# Mutations in a minibinder against a cold shock protein

The target is a cold shock protein from *Rubellimicrobium*, or possibly one domain of it.

Target sequence: MAQKVVCYVIESLDNGPAFAVRQDNDQQVYIPKAQAEELNLVEFDEVEAIIVANTIQPDKTPWFAIKTRRLAGAT

Starting binder, 85 residues: SRRRRRLRKELRALEAAAELVEELKGKSKKEQRKAQEKKAAELEEDPGISDPIAISLFSHVVTIALDQGEEFDIEEVRELLIEMN

Predicted complex (target, then binder):
Amino acid sequence: MAQKVVCYVIESLDNGPAFAVRQDNDQQVYIPKAQAEELNLVEFDEVEAIIVANTIQPDKTPWFAIKTRRLAGAT
Amino acid sequence: SRRRRRLRKELRALEAAAELVEELKGKSKKEQRKAQEKKAAELEEDPGISDPIAISLFSHVVTIALDQGEEFDIEEVRELLIEMN
């Protein structure tokens, strides 16, 4: 099941993925490298993400972002 | 506009993902991974889809749909993408 949630970025790896937390329950969300780089995500960015359960590597990040949009106010 | 053009590419990526998932039902995980990588490479050469976000979307949707089966609804993802944009 897919759902749309608001998250805050907590870590952005150079040339790598970003990690965020859901605003509603603080669970971690994995944001793939392609999205993190295209959006130039940095720590504290607010994003809206379409997430699904991360059944492939659930141990650290229970959620996987299949599409992310930055909410950084006016940008 | 650029935002609308991006959405069009993402929707095409979802259509490609749905088609591939149907084709790969019942095949081994090795065959599924190989076909997915080949299709992703083909899409990178397609100007109608060739966009890093659309390719990422394609790849992840195929992987998730094959793993989760009927519980994952690609049409639900399509609706959420349209709503997001």

The target's site combines hydrophobic strand residues (Ile50, Val52, Phe64, Ile66) with charged ones (Lys4, Lys67, Arg69). Flanking them are the N-terminus, a helix carrying Gln35 and Glu38, and a loop carrying Thr55 and Ile56. The binder meets this surface mainly through helices 3 and 4.

All structures and binding effects here are computed, not measured. Each round mutates the running best binder and is compared with it.

## Round 1: Q68H+L80W

The Q68H+L80W variant is predicted to bind far less strongly than the starting design, which is kept. Originally, Gln68 in helix 3 hydrogen-bonds to the target's Ala53 backbone, and Leu80 in helix 4 lies against target Ala2, Gln3 and Ile50. Tryptophan may be too bulky here, but the variant has no reliable placement to examine.

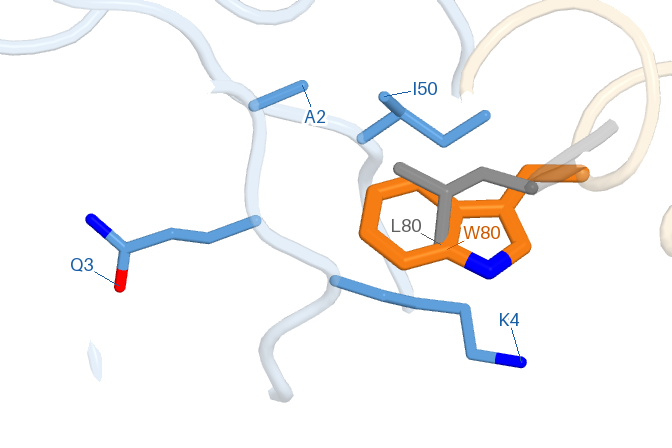
L80W near target Ala2, Gln3, Lys4 and Ile50, with the old side chain gray, the new one orange and target residues blue. Dashes in these pictures mark polar contacts in a single prediction; the description keeps to bonds found in a majority of the models.

## Round 2: I53L+F72L

The I53L+F72L change is predicted to be roughly neutral for binding and is not kept. In helix 3, Leu53 retains isoleucine's contacts with target Gln35 and Glu38 but loses Lys67. In the loop, Leu72 covers target Val52 as phenylalanine did. Similar hydrophobic side chains seem to suffice, although binder Asp67 loses its hydrogen bond to target Thr55.

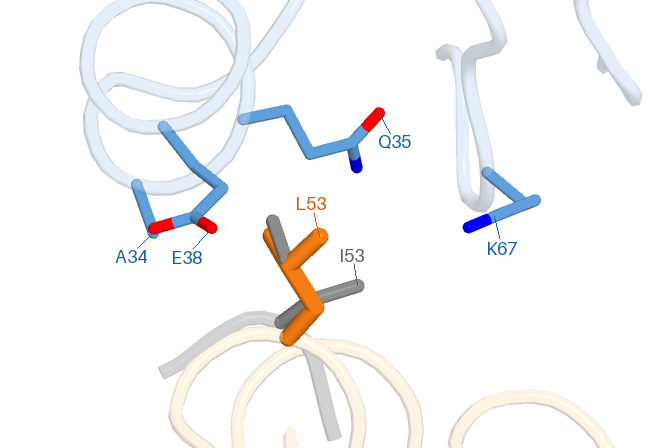
I53L near target Ala34, Gln35, Glu38 and Lys67.

## Round 3: L57F+Q68E+E83A

With L57F+Q68E+E83A, predicted binding worsens, and the mutations are dropped. Phe57 in helix 3 adds target Lys67 to leucine's contact with Ile66. Glu68, however, only grazes target Ala53 and Thr55, and Ala83 in helix 4 gives up the salt bridge to target Lys4. Glutamate lacks glutamine's hydrogen-bond donor, which may explain the lost backbone bond at 68.

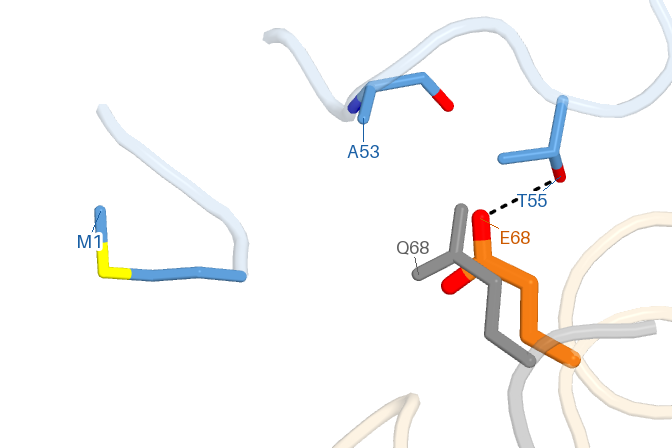
Q68E near target Met1, Ala53 and Thr55.

## Round 4: F72S+E83R

If the binder takes on F72S+E83R, its engagement with the target is expected to be impaired, so the starting design stays. The modelled complex is uncertain. Serine probably cannot cover target Val52 as Phe72 does, and Arg83 puts a positive charge where glutamate paired with target Lys4.

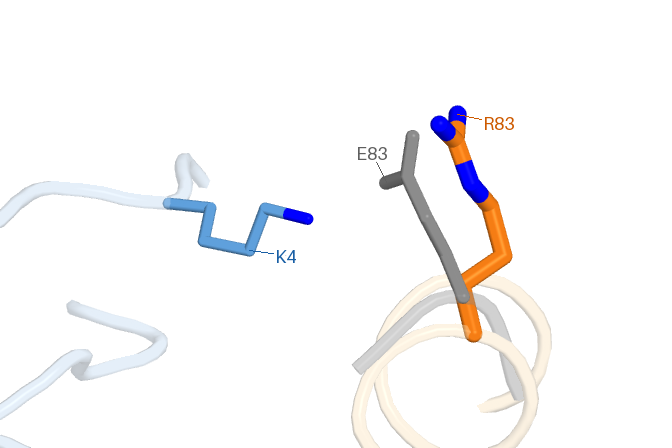
E83R near target Lys4.

## Round 5: E10S+I64H

E10S+I64H is predicted to improve binding, and the variant becomes the running best. In helix 1, Ser10 replaces a salt bridge to target Lys67 with a hydrogen bond. In helix 3, His64 keeps isoleucine's contacts with target Val52 and Phe64 and also reaches Ile56; a flat, partly polar ring may suit this edge of the hydrophobic patch. Binder Pro52 now meets target Glu38, and binder Ser56 hydrogen-bonds to target Gln35.

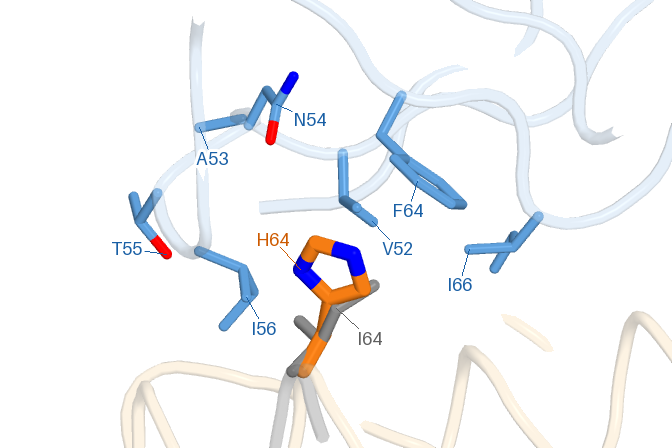
I64H near target Val52, Thr55, Ile56, Phe64 and Ile66.

## Round 6: I53A+L81F

For the I53A+L81F variant, modelled binding deteriorates sharply, and neither mutation is retained. Ile53 had rested against target Gln35, Glu38, Leu39 and Lys67, and Leu81 in helix 4 against target Ile50 and Lys67. Alanine may leave a gap and phenylalanine may crowd its site, but no trustworthy arrangement emerges to check either idea.

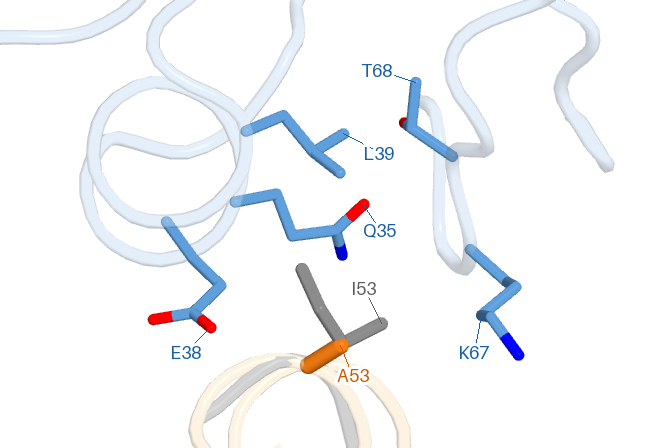
I53A, with the variant laid onto the earlier design's pose, near target Gln35, Glu38, Leu39 and Lys67.

## Round 7: R3Q+Q68R+M84F

The R3Q+Q68R+M84F variant is predicted to bind much less strongly than the running best and is discarded. Its position on the target is unresolved. Removing Arg3 from helix 1 should ease repulsion from target Arg69, so suspicion falls on the other mutations. Gln68 had hydrogen-bonded to target Thr55, while Met84 in helix 4 lay among target Lys4, Glu48, Ala49, Ile50, Lys67 and Arg69, where a rigid ring may fit poorly.

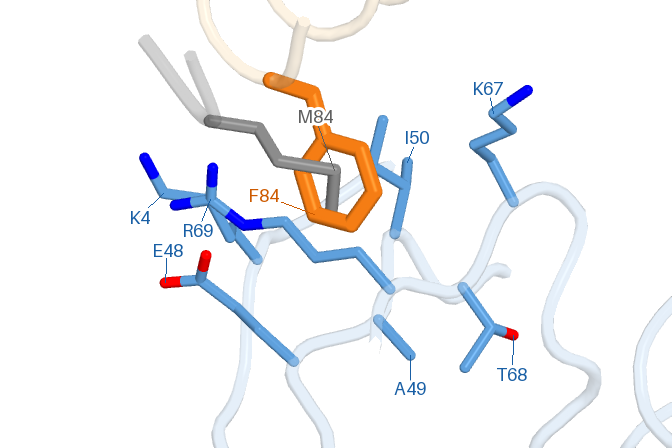
M84F near target Lys4, Glu48, Ile50, Lys67 and Arg69.

## Round 8: R6K+L81V

The R6K+L81V change helps predicted binding, and both mutations are carried forward. Lys6 in helix 1 scarcely reaches target Glu38, with which arginine formed a salt bridge. Val81 keeps leucine's contacts with target Ile50 and Lys67. The smaller side chain may let its neighbours settle closer, since binder Leu57 gains target Lys67 and Gln68 packs against target Thr55.

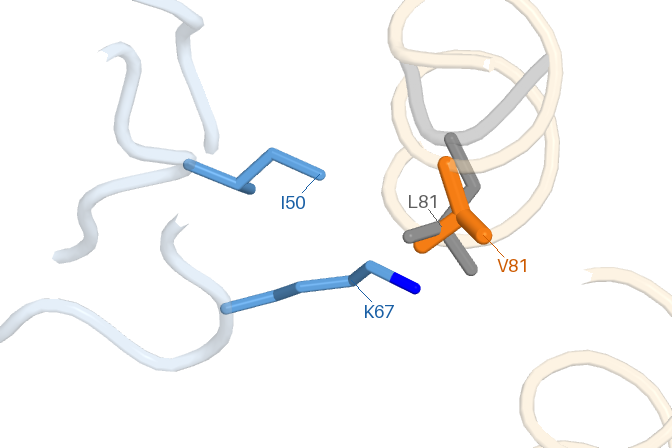
L81V near target Ile50 and Lys67.

## Round 9: S10E+H64I+V81L

With S10E+H64I+V81L, predicted binding worsens greatly, and the running best stands. All three restore starting residues. Glu10 regains its salt bridge to target Lys67, while Ile64 and Leu81 touch the same partners as the residues they replace. These local contacts do not explain the drop, but losing the Pro52 contact with target Glu38 and the Ser56 hydrogen bond to target Gln35 may contribute.

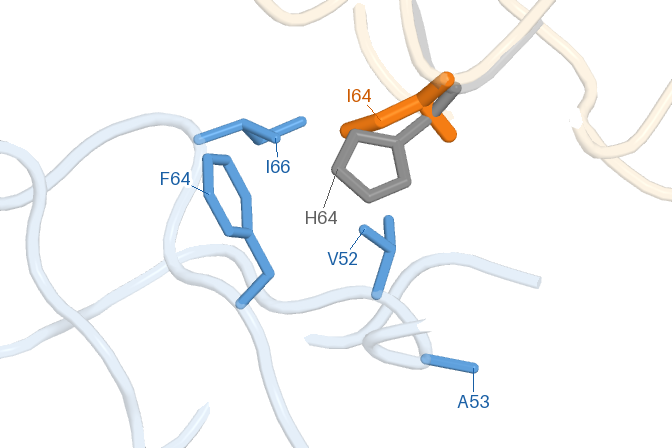
H64I near target Val52, Ala53, Phe64 and Ile66.

## Round 10: I53R+H64M

If the binder takes on I53R+H64M, its engagement is expected to be severely impaired, and the pair is dropped. Met64 keeps histidine's contacts with target Val52 and Phe64. Arg53 leaves target Gln35, reaches Leu39 and hydrogen-bonds to the Thr68 backbone, but brings its charge close to target Lys67. Binder Ser56 also loses target Gln35. Repulsion and displaced packing plausibly outweigh the new bond.

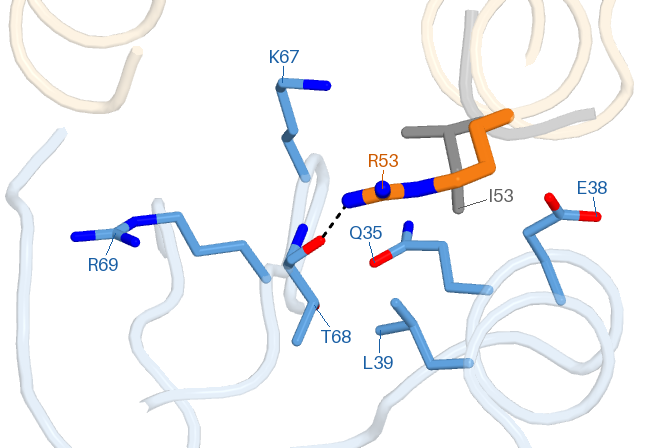
I53R near target Gln35, Glu38, Leu39, Lys67 and Thr68.

## Round 11: H60S+T63I

H60S+T63I is predicted to improve binding, and both helix 3 mutations are kept. His60 touched target Pro32 and Phe64, whereas the smaller Ser60 touches Phe64 and Ile66. Thr63 had no stable partner, but Ile63 packs against target Ile56, as His64 now does again. Better hydrophobic cover of that loop residue is a plausible source of the gain.

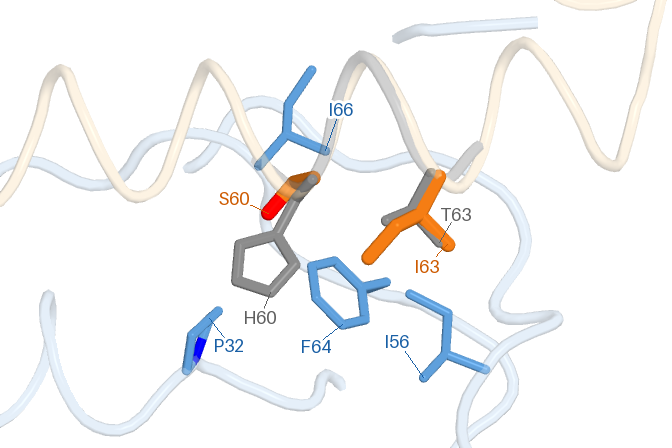
H60S and T63I near target Pro32, Ile56, Phe64 and Ile66.

## Round 12: S10E+L57I+E71K

For the S10E+L57I+E71K variant, modelled binding improves, making it the running best. Glu10 restores the salt bridge to target Lys67, and Ile57 keeps leucine's contacts with target Ile66 and Lys67. In the loop, Lys71 loses the backbone hydrogen bond to target Met1. Binder Val61 gains target Ile66, and Met84 gains target Lys4. Glu10 is thus compatible with a gain, suggesting that the loss in round 9 came from positions 64 or 81.

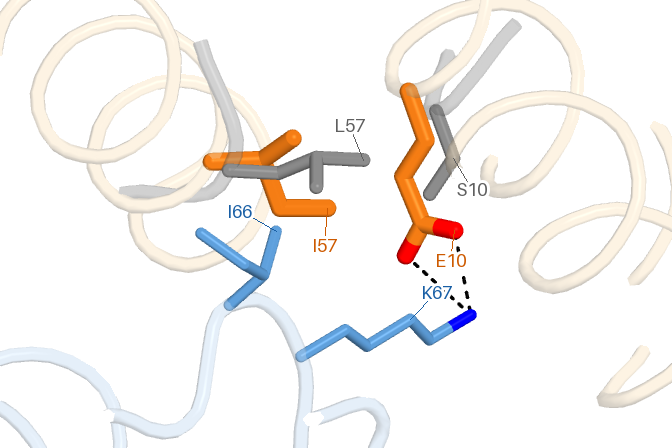
L57I and S10E near target Ile66 and Lys67.

## Round 13: I53N+M84R

The I53N+M84R variant is predicted to bind far less strongly than the running best and is set aside. Polar Asn53 only brushes target Gln35 and Glu38, where isoleucine packed. Arg84 keeps none of methionine's broad contact with the target's strands, perhaps because target Lys4, Lys67 and Arg69 repel it.

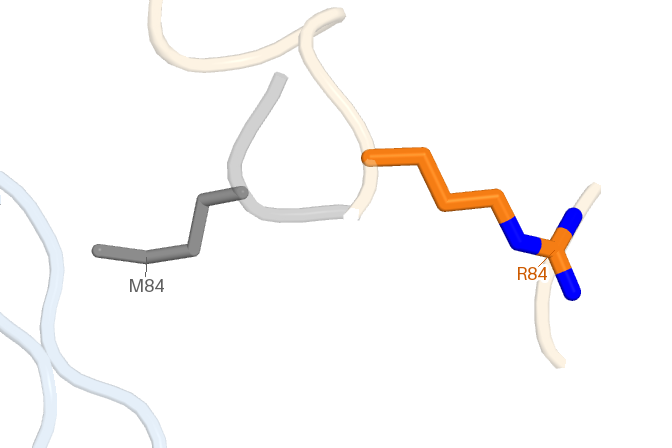
M84R, with the old binder laid onto the new pose and no target residue close enough to be drawn.

## Round 14: I53V+V81L

The I53V+V81L change hurts predicted binding and is not adopted. Val53 still meets target Gln35 and Glu38 and adds Lys67, while Leu81 keeps target Ile50 and Lys67. Yet binder Pro52 and Ser56 stop packing against the target's helix. Shrinking one side chain while enlarging the other may shift the binder unfavorably.

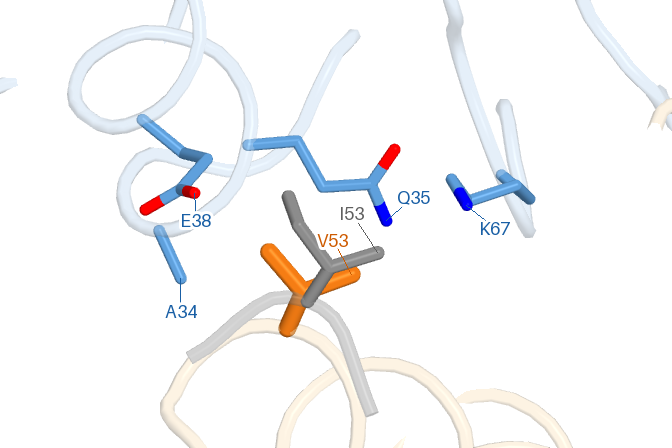
I53V near target Ala34, Gln35, Glu38 and Lys67.

## Round 15: H64F+E76Y

With H64F+E76Y, predicted binding holds about steady, and the running best is unchanged. The binder's new Phe64 adds target Val52 and Asn54 to histidine's contacts with target Ile56 and Phe64. Tyr76 in helix 4 still touches target Ala2 but loses glutamate's hydrogen bond to its backbone. The gain and loss may cancel, or both may be minor.

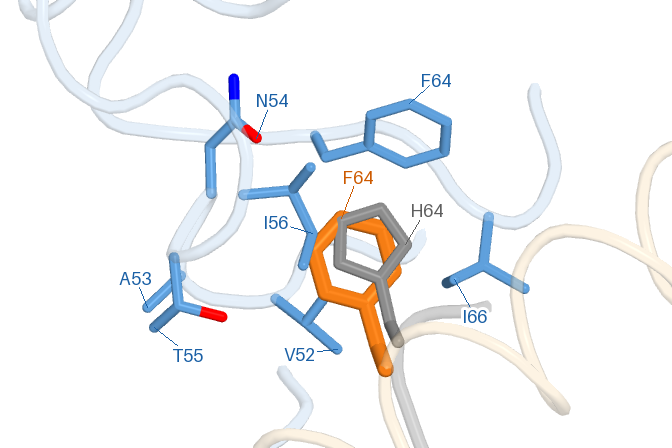
H64F near target Val52, Asn54, Ile56 and Phe64.

## Round 16: F72L+E76Q

If the binder takes on F72L+E76Q, its engagement is expected to be impaired, so neither is kept. Leu72 still covers target Val52, and Gln76 preserves the packing and backbone hydrogen bond at target Ala2. Binder Ser56 stops packing on target Gln35, but the contacts offer no clear explanation, particularly as F72L was part of a neutral pair in round 2.

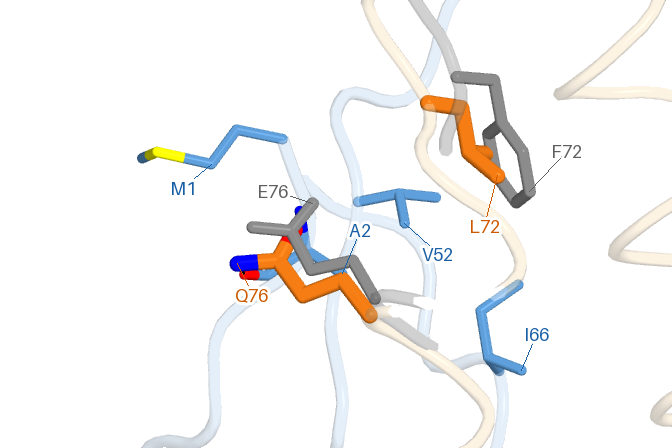
E76Q and F72L near target Met1, Ala2, Val52 and Ile66.

## Round 17: I53V+R78K+V81L

I53V+R78K+V81L is predicted to impair binding and is discarded. Position 78 in helix 4 has no lasting target contact as either arginine or lysine. Val53 and Leu81 reproduce the contacts of round 14, and binder Pro52 and Ser56 again lose their packing on target Glu38 and Gln35. R78K therefore appears to matter little.

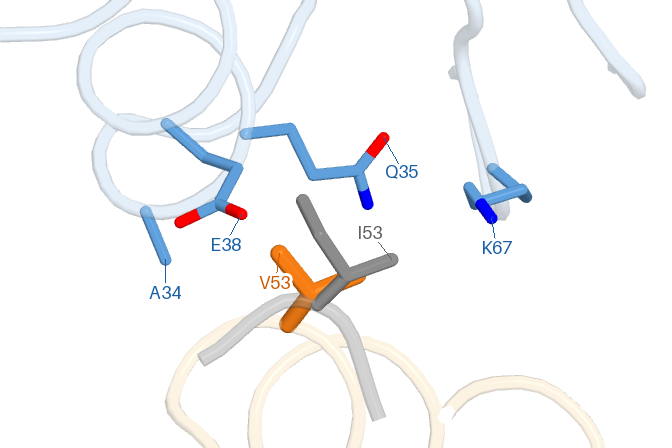
I53V near target Ala34, Gln35, Glu38 and Lys67.

## Round 18: K71E+E83A

For the K71E+E83A variant, modelled binding persists essentially unchanged, and the running best is retained. Position 71 only grazes target Met1 with either charge. Ala83 loses the salt bridge to target Lys4 at no evident cost, which points toward L57F or Q68E as the cause of the decline in round 3.

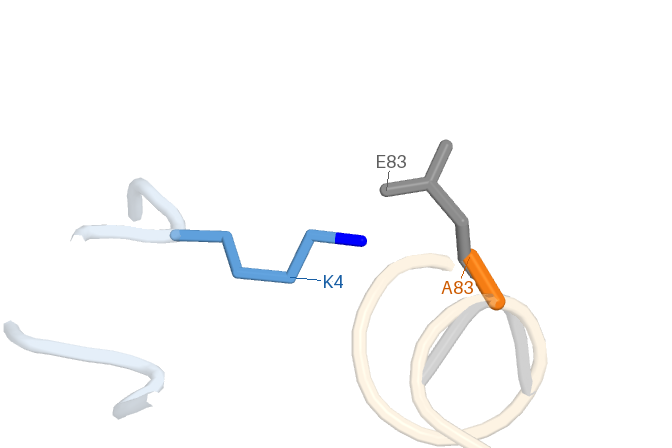
E83A near target Lys4.

## The final design

The overall best is the round 12 design, which has a confidently modelled interface and is predicted to bind far better than the start. It carries R6K+L57I+H60S+T63I+I64H+E71K+L81V, with position 10 back at glutamate.

Final sequence: SRRRRKLRKELRALEAAAELVEELKGKSKKEQRKAQEKKAAELEEDPGISDPIAISIFSSVVIHALDQGEKFDIEEVRELVIEMN

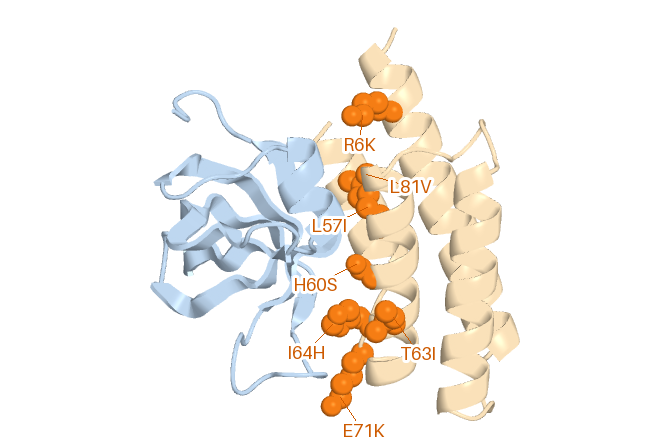
The whole final complex, with the target pale blue, the binder pale orange and side chains that differ from the start as orange spheres.

## What the target wants from a binder

Every round combines mutations, so preferences at single positions are inferences. The predictions favor hydrophobic cover of the target's strands: binder Ile57 and Val61 on target Ile66, Phe72 on target Val52, and Leu80, Val81 and Met84 around target Ile50. Valine appears preferable to leucine at 81, and flexible, uncharged methionine suits 84.

Along helix 3, they favor isoleucine or leucine at 53, with Pro52 and Ser56 beside it against target Gln35 and Glu38. A small Ser60, a hydrophobic Ile63 and a ring at 64 suit target Phe64 and Ile56. Among polar contacts, Gln68 is worth keeping for the target's Ala53 and Thr55, and either glutamate or serine at 10 can engage target Lys67. Positions 71 and 78, and the salt bridge at 83, seem less important.

The predictions disfavor variants with small or polar residues at 53, serine at 72, large aromatics at 80, 81 or 84, or new arginines near the target's Lys4, Lys67 and Arg69.